# Fitting a nanobody to a helix of a phage tail protein

A glutamate projected from a helix of the target, a phage tail protein, placing a negative charge among small hydrophobic side chains and phenylalanines. This helix, with a nearby strand and loop, formed the site for a 114-residue nanobody. All structures and binding effects described here came from computation, not experiment.

Target sequence: MDKLIIQLSSPIQFGREEISELDIRRPTGRDLMGLEIKFSPDSLILDAKTLFALVGKLTNIPPNVLAQMDSADAFVLSAEMQGFLLSGRQTGQTTPQ

Starting nanobody: QVQLVETGGGLVQPGGSLRLSCTASGFTFKISALTWYRQAPGKQRELVAVIVVRYDISNYTDSVRGRFTISRDNTKNMVYLQMNSLKPEDTAVYYCNVYPARSWGQGTQVTVSS

Folding the sequences together gives this model.
């Protein structure tokens, strides 16, 4: 299964656990339902609310826990998620370089 | 030991443009992104732009979106920041980094005088 693994530069706290890595599964259309995802001619647009809601679904980490992350991590995550969503499902060696 | 060398800063009038360049070397880990930060006197250093290596996709703070463009040279660990429509509030020392950050270079001063 196609996954996106993101290392956080600053760990976040979820209960007693310290999270420094996000293991993000590829979303289906069901995961996108109820979210405001705006498509422009050449990009996806994800605001912070939508970003954390989507990543929350894909990691099973509550959005309010994800919202603890450092802003630099959030900016990197946003760019990574945009690429992840736009690249589509991978069946071989077609990942962008 | 990561080495970061920023160049291209200078004095410019409002509405002007500058192109910053950065050479990053000496790292032994895979980098996930290349970044630009800035720091005005007496303020905290803030992230202004990122480009992720995996997808070559960029993100920006709202204050610079549409005016600044981050890019990189795929054959080298060089990163650029094209800064257009400069404003006095863009005055700062600009720093590049690899992500996650390990150390900081000297930075390059950008001064936009009104």
């Amino acid at each position: 299964m196609d996954k996106l693994i993101i290392q956080l530069s600053s760990p976040i706290q979820f209960g007693r656990e310290e999270i420094s890595e996000l293991d993000i599964r590829r979303p289906t259309g069901r995961d996108l339902m109820g979210l405001e995802i705006k498509f422009s001619p050449d990009s996806l647009i994800l605001d912070a609310k939508t970003l954390f809601a989507l990543v929350g679904k894909l990691t099973n980490i509550p959005p309010n826990v994800l919202a603890q992350m450092d802003s630099a991590d959030a900016f990197v995550l946003s760019a990574e998620m945009q690429g992840f969503l736009l690249s589509g499902r991978q069946t071989g060696q077609t990942t962008p370089q | 030991q990561v080495q970061l060398v920023e160049t291209g800063g200078g004095l410019v009038q409002p509405g002007g443009s500058l192109r910053l360049s950065c050479t990053a070397s000496g790292f032994t880990f895979k980098i996930s992104a290349l970044t630009w930060y800035r720091q005005a006197p007496g303020k905290q250093r803030e992230l202004v732009a990122v480009i992720v290596v995996r997808y070559d996709i960029s993100n920006y703070t709202d204050s610079v979106r549409g005016r600044f463009t981050i890019s990189r040279d795929n054959t080298k660990n060089m990163v650029y920041l094209q800064m257009n429509s400069l404003k006095p509030e863009d005055t700062a020392v600009y720093y590049c980094n690899v992500y996650p950050a390990r150390s900081w270079g000297q930075g390059t001063q950008v001064t936009v005088s009104s």

Residues are numbered sequentially along each chain, without an antibody numbering scheme.

In the starting model, the nanobody's CDR2 lay along the helix, with Arg54 forming a salt bridge to that glutamate, the target's Glu80. Framework residues Leu47 and Thr61 rested on target Phe75, and Tyr99 of CDR3 reached target Asp73. Each candidate was built on the best design so far, the working design, and compared with it.

## The surroundings of the target's Glu80

The first candidate, R54F + P100V, was a much poorer predicted binder and could not be placed on the target with confidence. Arg54 had paired with target Glu80 and leaned on target Leu4, while Pro100 in CDR3 only grazed target Ser9. Phenylalanine cannot form a salt bridge, which was a plausible cost, though removing the proline may also have loosened CDR3.

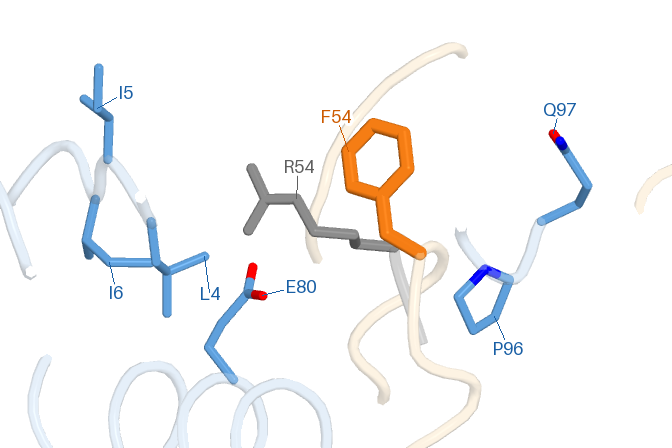
R54F overlaid on the earlier pose near target Leu4 and Glu80, with the old side chain gray, the new one orange and target residues blue. Dashes in these pictures mark polar contacts in a single prediction; the text follows the consensus of the predictions, so the two can differ.

With V52Q, predicted affinity fell sharply. Val52 in CDR2 had sat against Ala79 and Glu80 of the target, and the glutamine variant had no reliable pose. A short side chain so close to a helix probably had little room to grow.

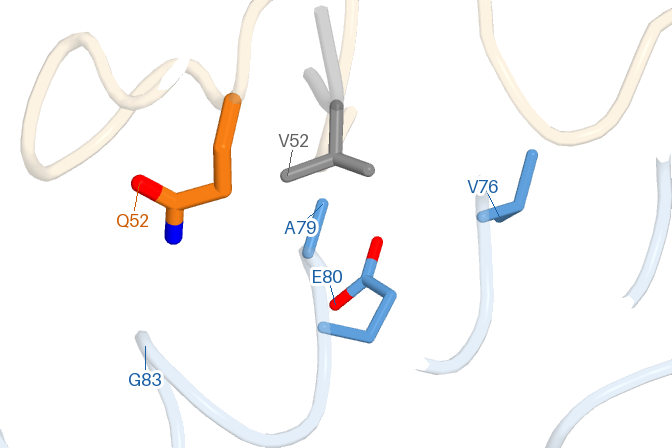
V52Q beside target Val76, Ala79, Glu80 and Gly83.

S32I was expected to hurt. Ser32 in CDR1 had only brushed target Glu80, so there was little contact to lose, and the variant's placement was uncertain. A bulkier, nonpolar group may have been awkward beside the carboxylate.

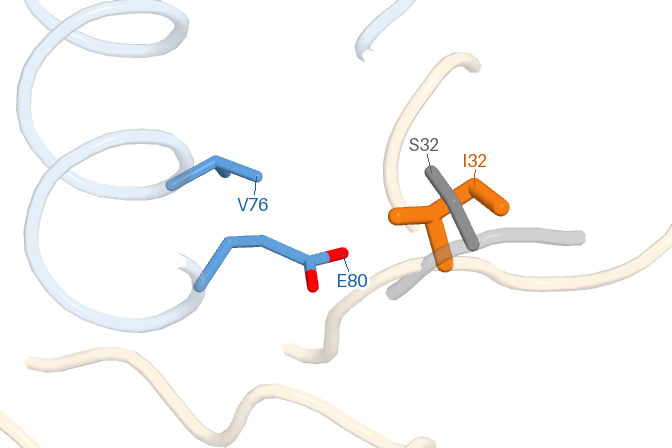
S32I near target Val76 and Glu80.

The modelled interaction got weaker with Y55V + P100F, again without a dependable pose. Tyr55 in CDR2 had covered the target's Glu80, Gly83 and Phe84. Glycine leaves a shallow hollow on a helix that a ring can cover and valine probably could not, but the loss of Pro100 may have contributed too.

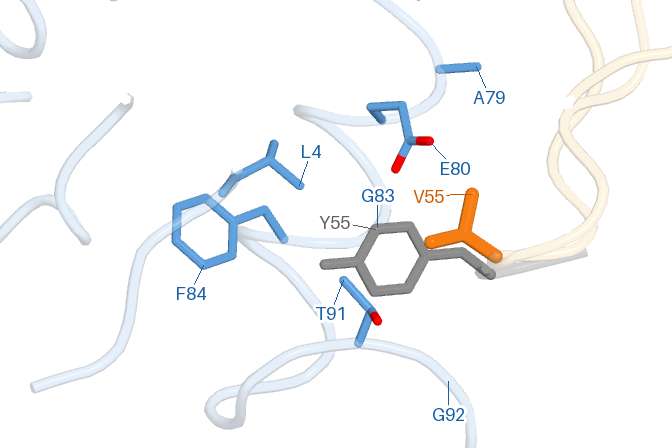
Y55V near target Glu80, Gly83 and Phe84.

V50L + R54Y gave far lower predicted affinity and no trustworthy complex. Leucine added bulk where the nanobody's Val50 had met target Phe75, and tyrosine removed the positive charge facing target Glu80. Both candidates lacking Arg54 thus fared very badly, suggesting that its salt bridge mattered, although each carried a second substitution.

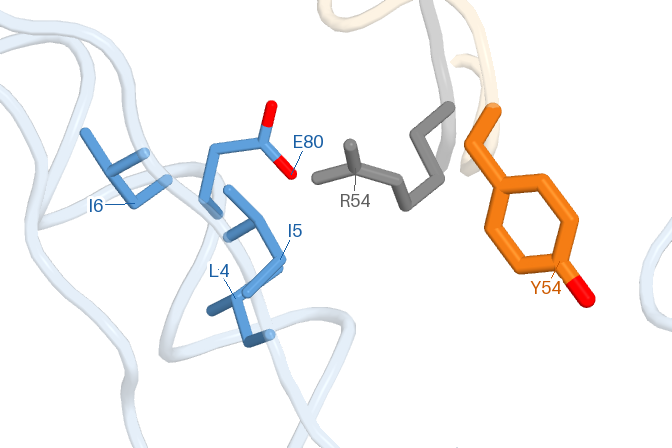
R54Y near target Leu4, Ile5, Ile6 and Glu80.

S32K made a far poorer predicted binder, with its position on the target unresolved. Lysine might have seemed a natural partner for target Glu80, but Arg54 already served that role. As with isoleucine, the extra size may have been the obstacle.

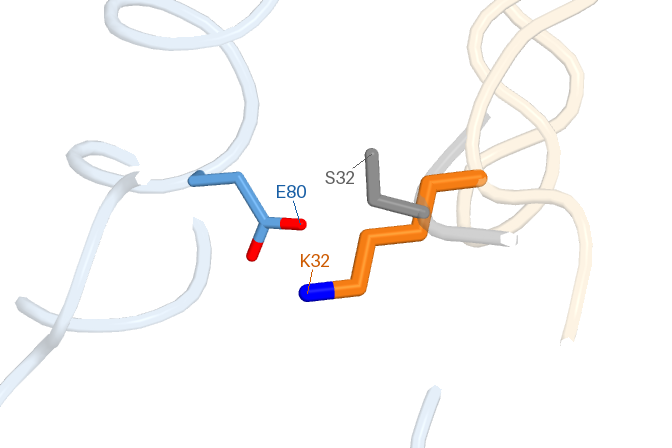
S32K beside target Glu80.

Y55W + S58M left predicted affinity about the same, so the starting nanobody remained the working design. Trp55 retained the tyrosine's contacts, extended to target Met1 and Ser87, and hydrogen-bonded to target Glu80, including its backbone. Met58 had no consistent partner, whereas Ser58 had skimmed target Ala79. The added contacts brought no net gain, and the two effects could not be separated.

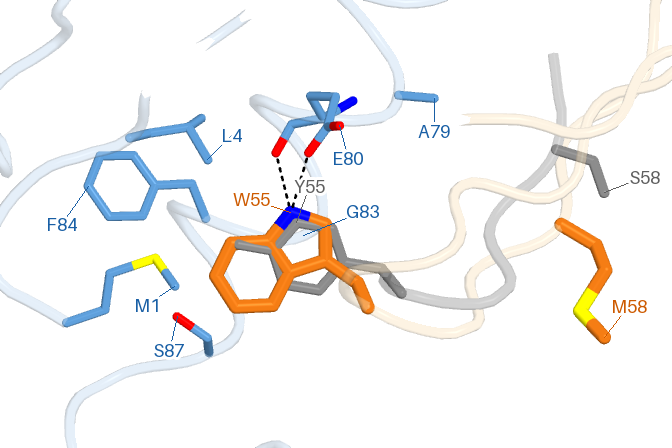
Y55W + S58M with target Met1, Ala79, Glu80, Gly83, Phe84 and Ser87.

Y55P + Y99R was expected to hurt badly, and no convincing pose emerged. Beyond removing the ring over target Gly83, it replaced Tyr99, which had hydrogen-bonded to target Ser9 and Asp73 and lain against Ala72 and Val76. Losing aromatic anchors at both ends of the site, or straining CDR2 with proline, could have accounted for the result.

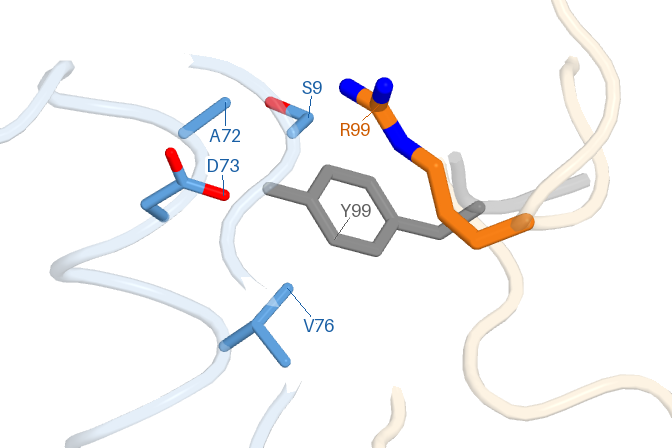
Y99R overlaid on the earlier pose near target Ser9, Ala72, Asp73 and Val76.

Predicted affinity was also lower for S32N, which could not be positioned reliably. Nonpolar, charged and neutral polar replacements had now all fallen short of the nanobody's serine. Its faint contact with target Glu80 did not explain this, but a need for a small residue fitted all three.

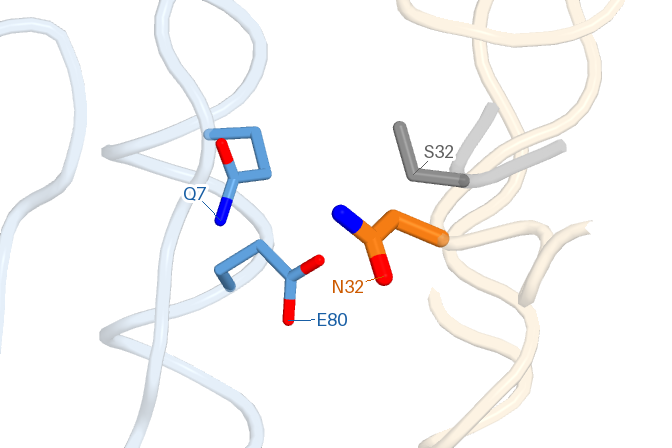
S32N near target Gln7 and Glu80.

## CDR2 along the helix flank

With Y55W + N59D, the modelled interaction got stronger, and this became the working design. Trp55 again hydrogen-bonded to target Glu80 and spread over Gly83, Phe84 and Ser87. Asn59 had bonded to the backbone of target Phe75, while Asp59 bonded to target Gln82 instead, and the nanobody's Ile57 eased away from target Ala79 and Gln82. Since tryptophan had brought no gain alongside S58M, the benefit could have come from the aspartate, from the tryptophan with Ser58 intact, or from both.

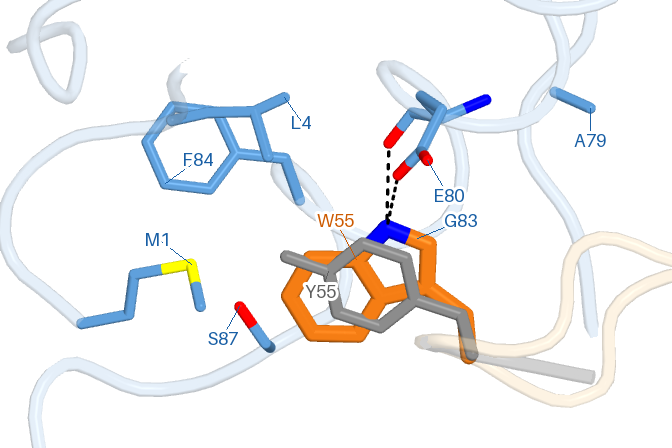
Y55W among target Glu80, Gly83, Phe84 and Ser87.

I57T was expected to help and was carried forward. By this point Ile57 made only glancing contact with the target's Ala79, Gln82 and Gly83. Threonine kept the branched shape but added a hydroxyl, hydrogen-bonding to the Ala79 backbone and resting against Gln82.

Its neighbours adjusted as well: Val52 reached target Val76, Ser58 made a backbone hydrogen bond with target Gln82, and Asp59 bonded to target Ser78, while Thr61 left target Phe75. The smaller, polar residue seemed to let CDR2 settle against the helix.

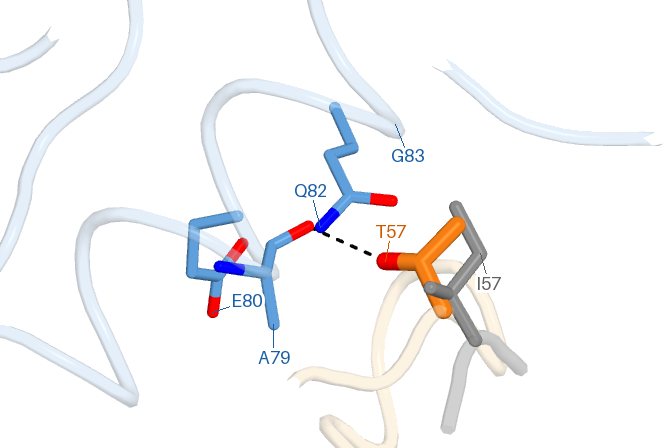
I57T beside target Ala79, Glu80, Gln82 and Gly83.

## CDR3 and the patch around the target's Val76

V52T + Y99N was a poorer predicted binder. Thr52 kept target Ala79 and Glu80 but lost Val76. Asn99 touched only Val76, giving up the tyrosine's hydrogen bonds to target Ser9 and Asp73, and Asp59 slipped off target Phe75. New contacts from the nanobody's Ala33 and Val50 to target Val76, and from Thr57 to target Gly83, evidently did not compensate. Either substitution could have been responsible.

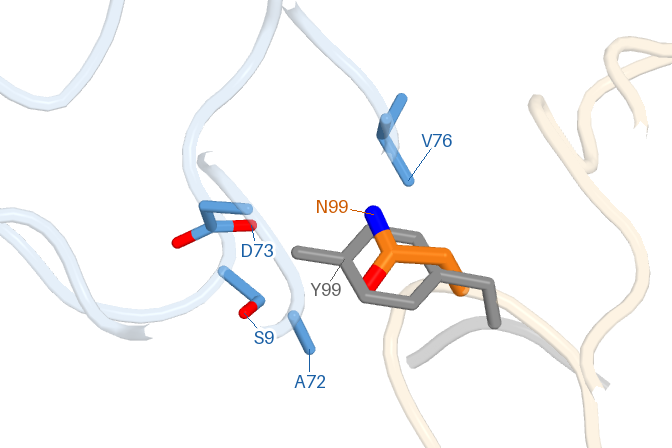
Y99N near target Ser9, Ala72, Asp73 and Val76.

Predicted affinity was higher with V53I + Y99H, which became the working design. His99 still lay against target Ala72, Asp73 and Val76 and hydrogen-bonded to Asp73, though it lost Ser9 and the bond to the Asp73 backbone. Position 53 in CDR2 had no lasting target contact as either valine or isoleucine. Elsewhere, Thr57 gained target Gly83 and Trp55 lost a contact with target Met1. The contacts did not readily explain the gain, which could have reflected a better-fitting ring, an indirect effect of Ile53, or both.

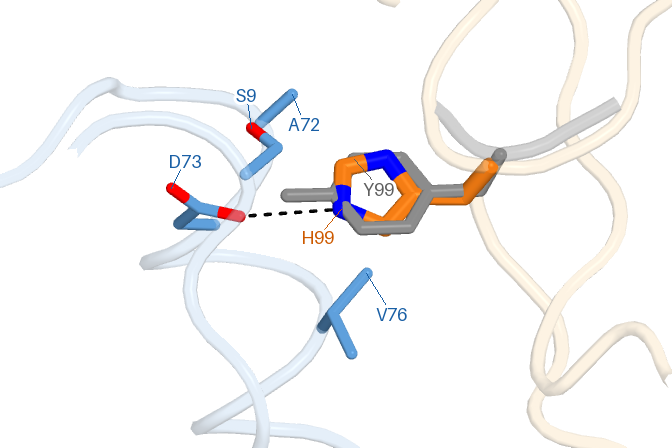
Y99H near target Ser9, Ala72, Asp73 and Val76.

H99P made the modelled interaction much weaker. Proline merely grazed target Ser9 and Val76, losing the histidine's fit against Ala72 and Asp73 and its hydrogen bond, while Thr57 lost target Gly83. This lone substitution showed that position 99 mattered, probably through a flat ring able to donate a hydrogen bond, although proline may also have distorted the loop.

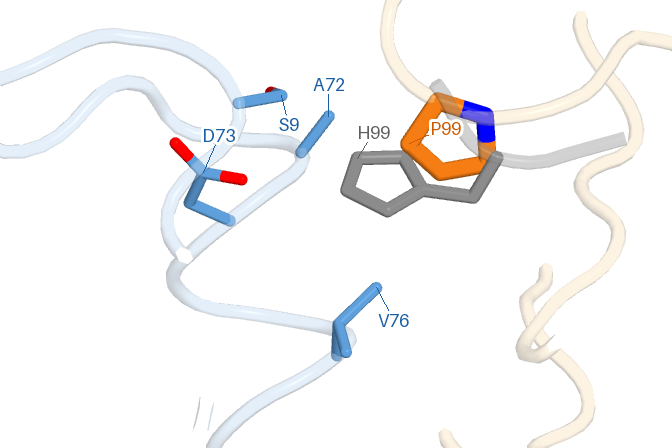
H99P near target Ser9, Ala72, Asp73 and Val76.

## The middle turns of the helix

V52R was expected to hurt severely and left the binding pose in doubt. Val52 had nestled among target Val76, Ala79 and Glu80. Like glutamine, arginine was probably too long and polar for that space, despite the nearby negative charge.

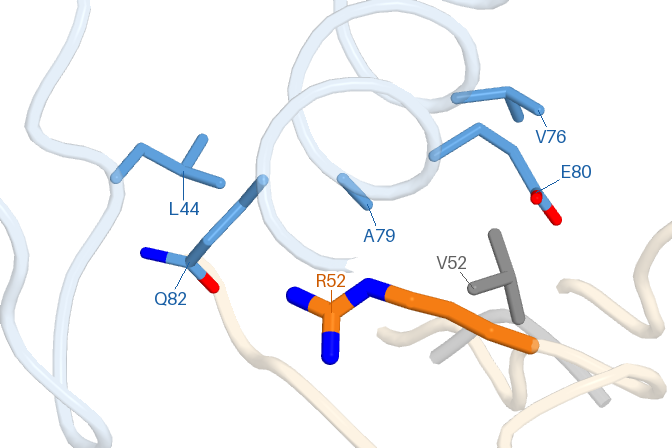
V52R near target Val76, Ala79, Glu80 and Gln82.

For D59R, predicted affinity was far lower. Arginine preserved the hydrogen bond to target Ser78 but lay against Ala79 rather than Phe75 and Ser78. Ser58 lost its bond to target Gln82, Thr57 left target Gly83, and His99 left target Ala72. The nanobody's Ala33, Tyr37 and Pro100 picked up target Val76, Ala72 and Gln7, respectively, suggesting that the long side chain had pushed it into a less favorable seat.

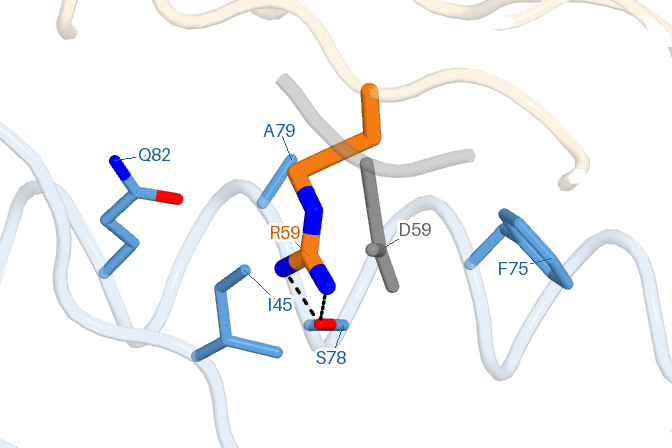
D59R near target Phe75, Ser78, Ala79 and Gln82.

## What the site favored

The best design overall carried V53I + Y55W + I57T + N59D + Y99H. It was a far better predicted binder than the start, with a confidently modelled interface.

Final nanobody: QVQLVETGGGLVQPGGSLRLSCTASGFTFKISALTWYRQAPGKQRELVAVIVIRWDTSDYTDSVRGRFTISRDNTKNMVYLQMNSLKPEDTAVYYCNVHPARSWGQGTQVTVSS

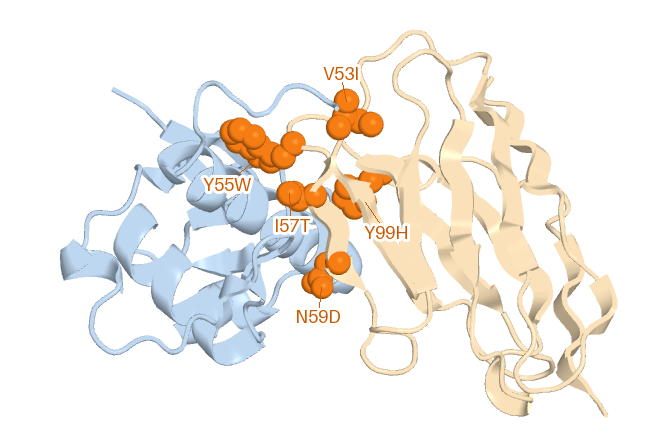
The final complex, with the target pale blue, the nanobody pale orange and side chains that differ from the start as orange spheres.

The predictions favored compact hydrophobic residues against the target's Phe75, Val76 and Ala79, supplied by the nanobody's Leu47, Val50 and Val52. Around target Glu80, they favored keeping Arg54 for the salt bridge and an aromatic residue at position 55 to cover target Gly83 and Phe84, though neither position was changed alone. Along the flank, they favored short polar side chains: Thr57, the only gain traced to a single substitution, bonded to the target's Ala79 backbone, while Ser58 and Asp59 engaged target Gln82 and Ser78. Position 99 did best with a hydrogen-bonding ring facing target Asp73.

The predictions argued against enlarging the nanobody's Ser32, placing long side chains at positions 52 or 59, and putting proline at 99. Even beside the target's glutamate, they favored close fit over added positive charge.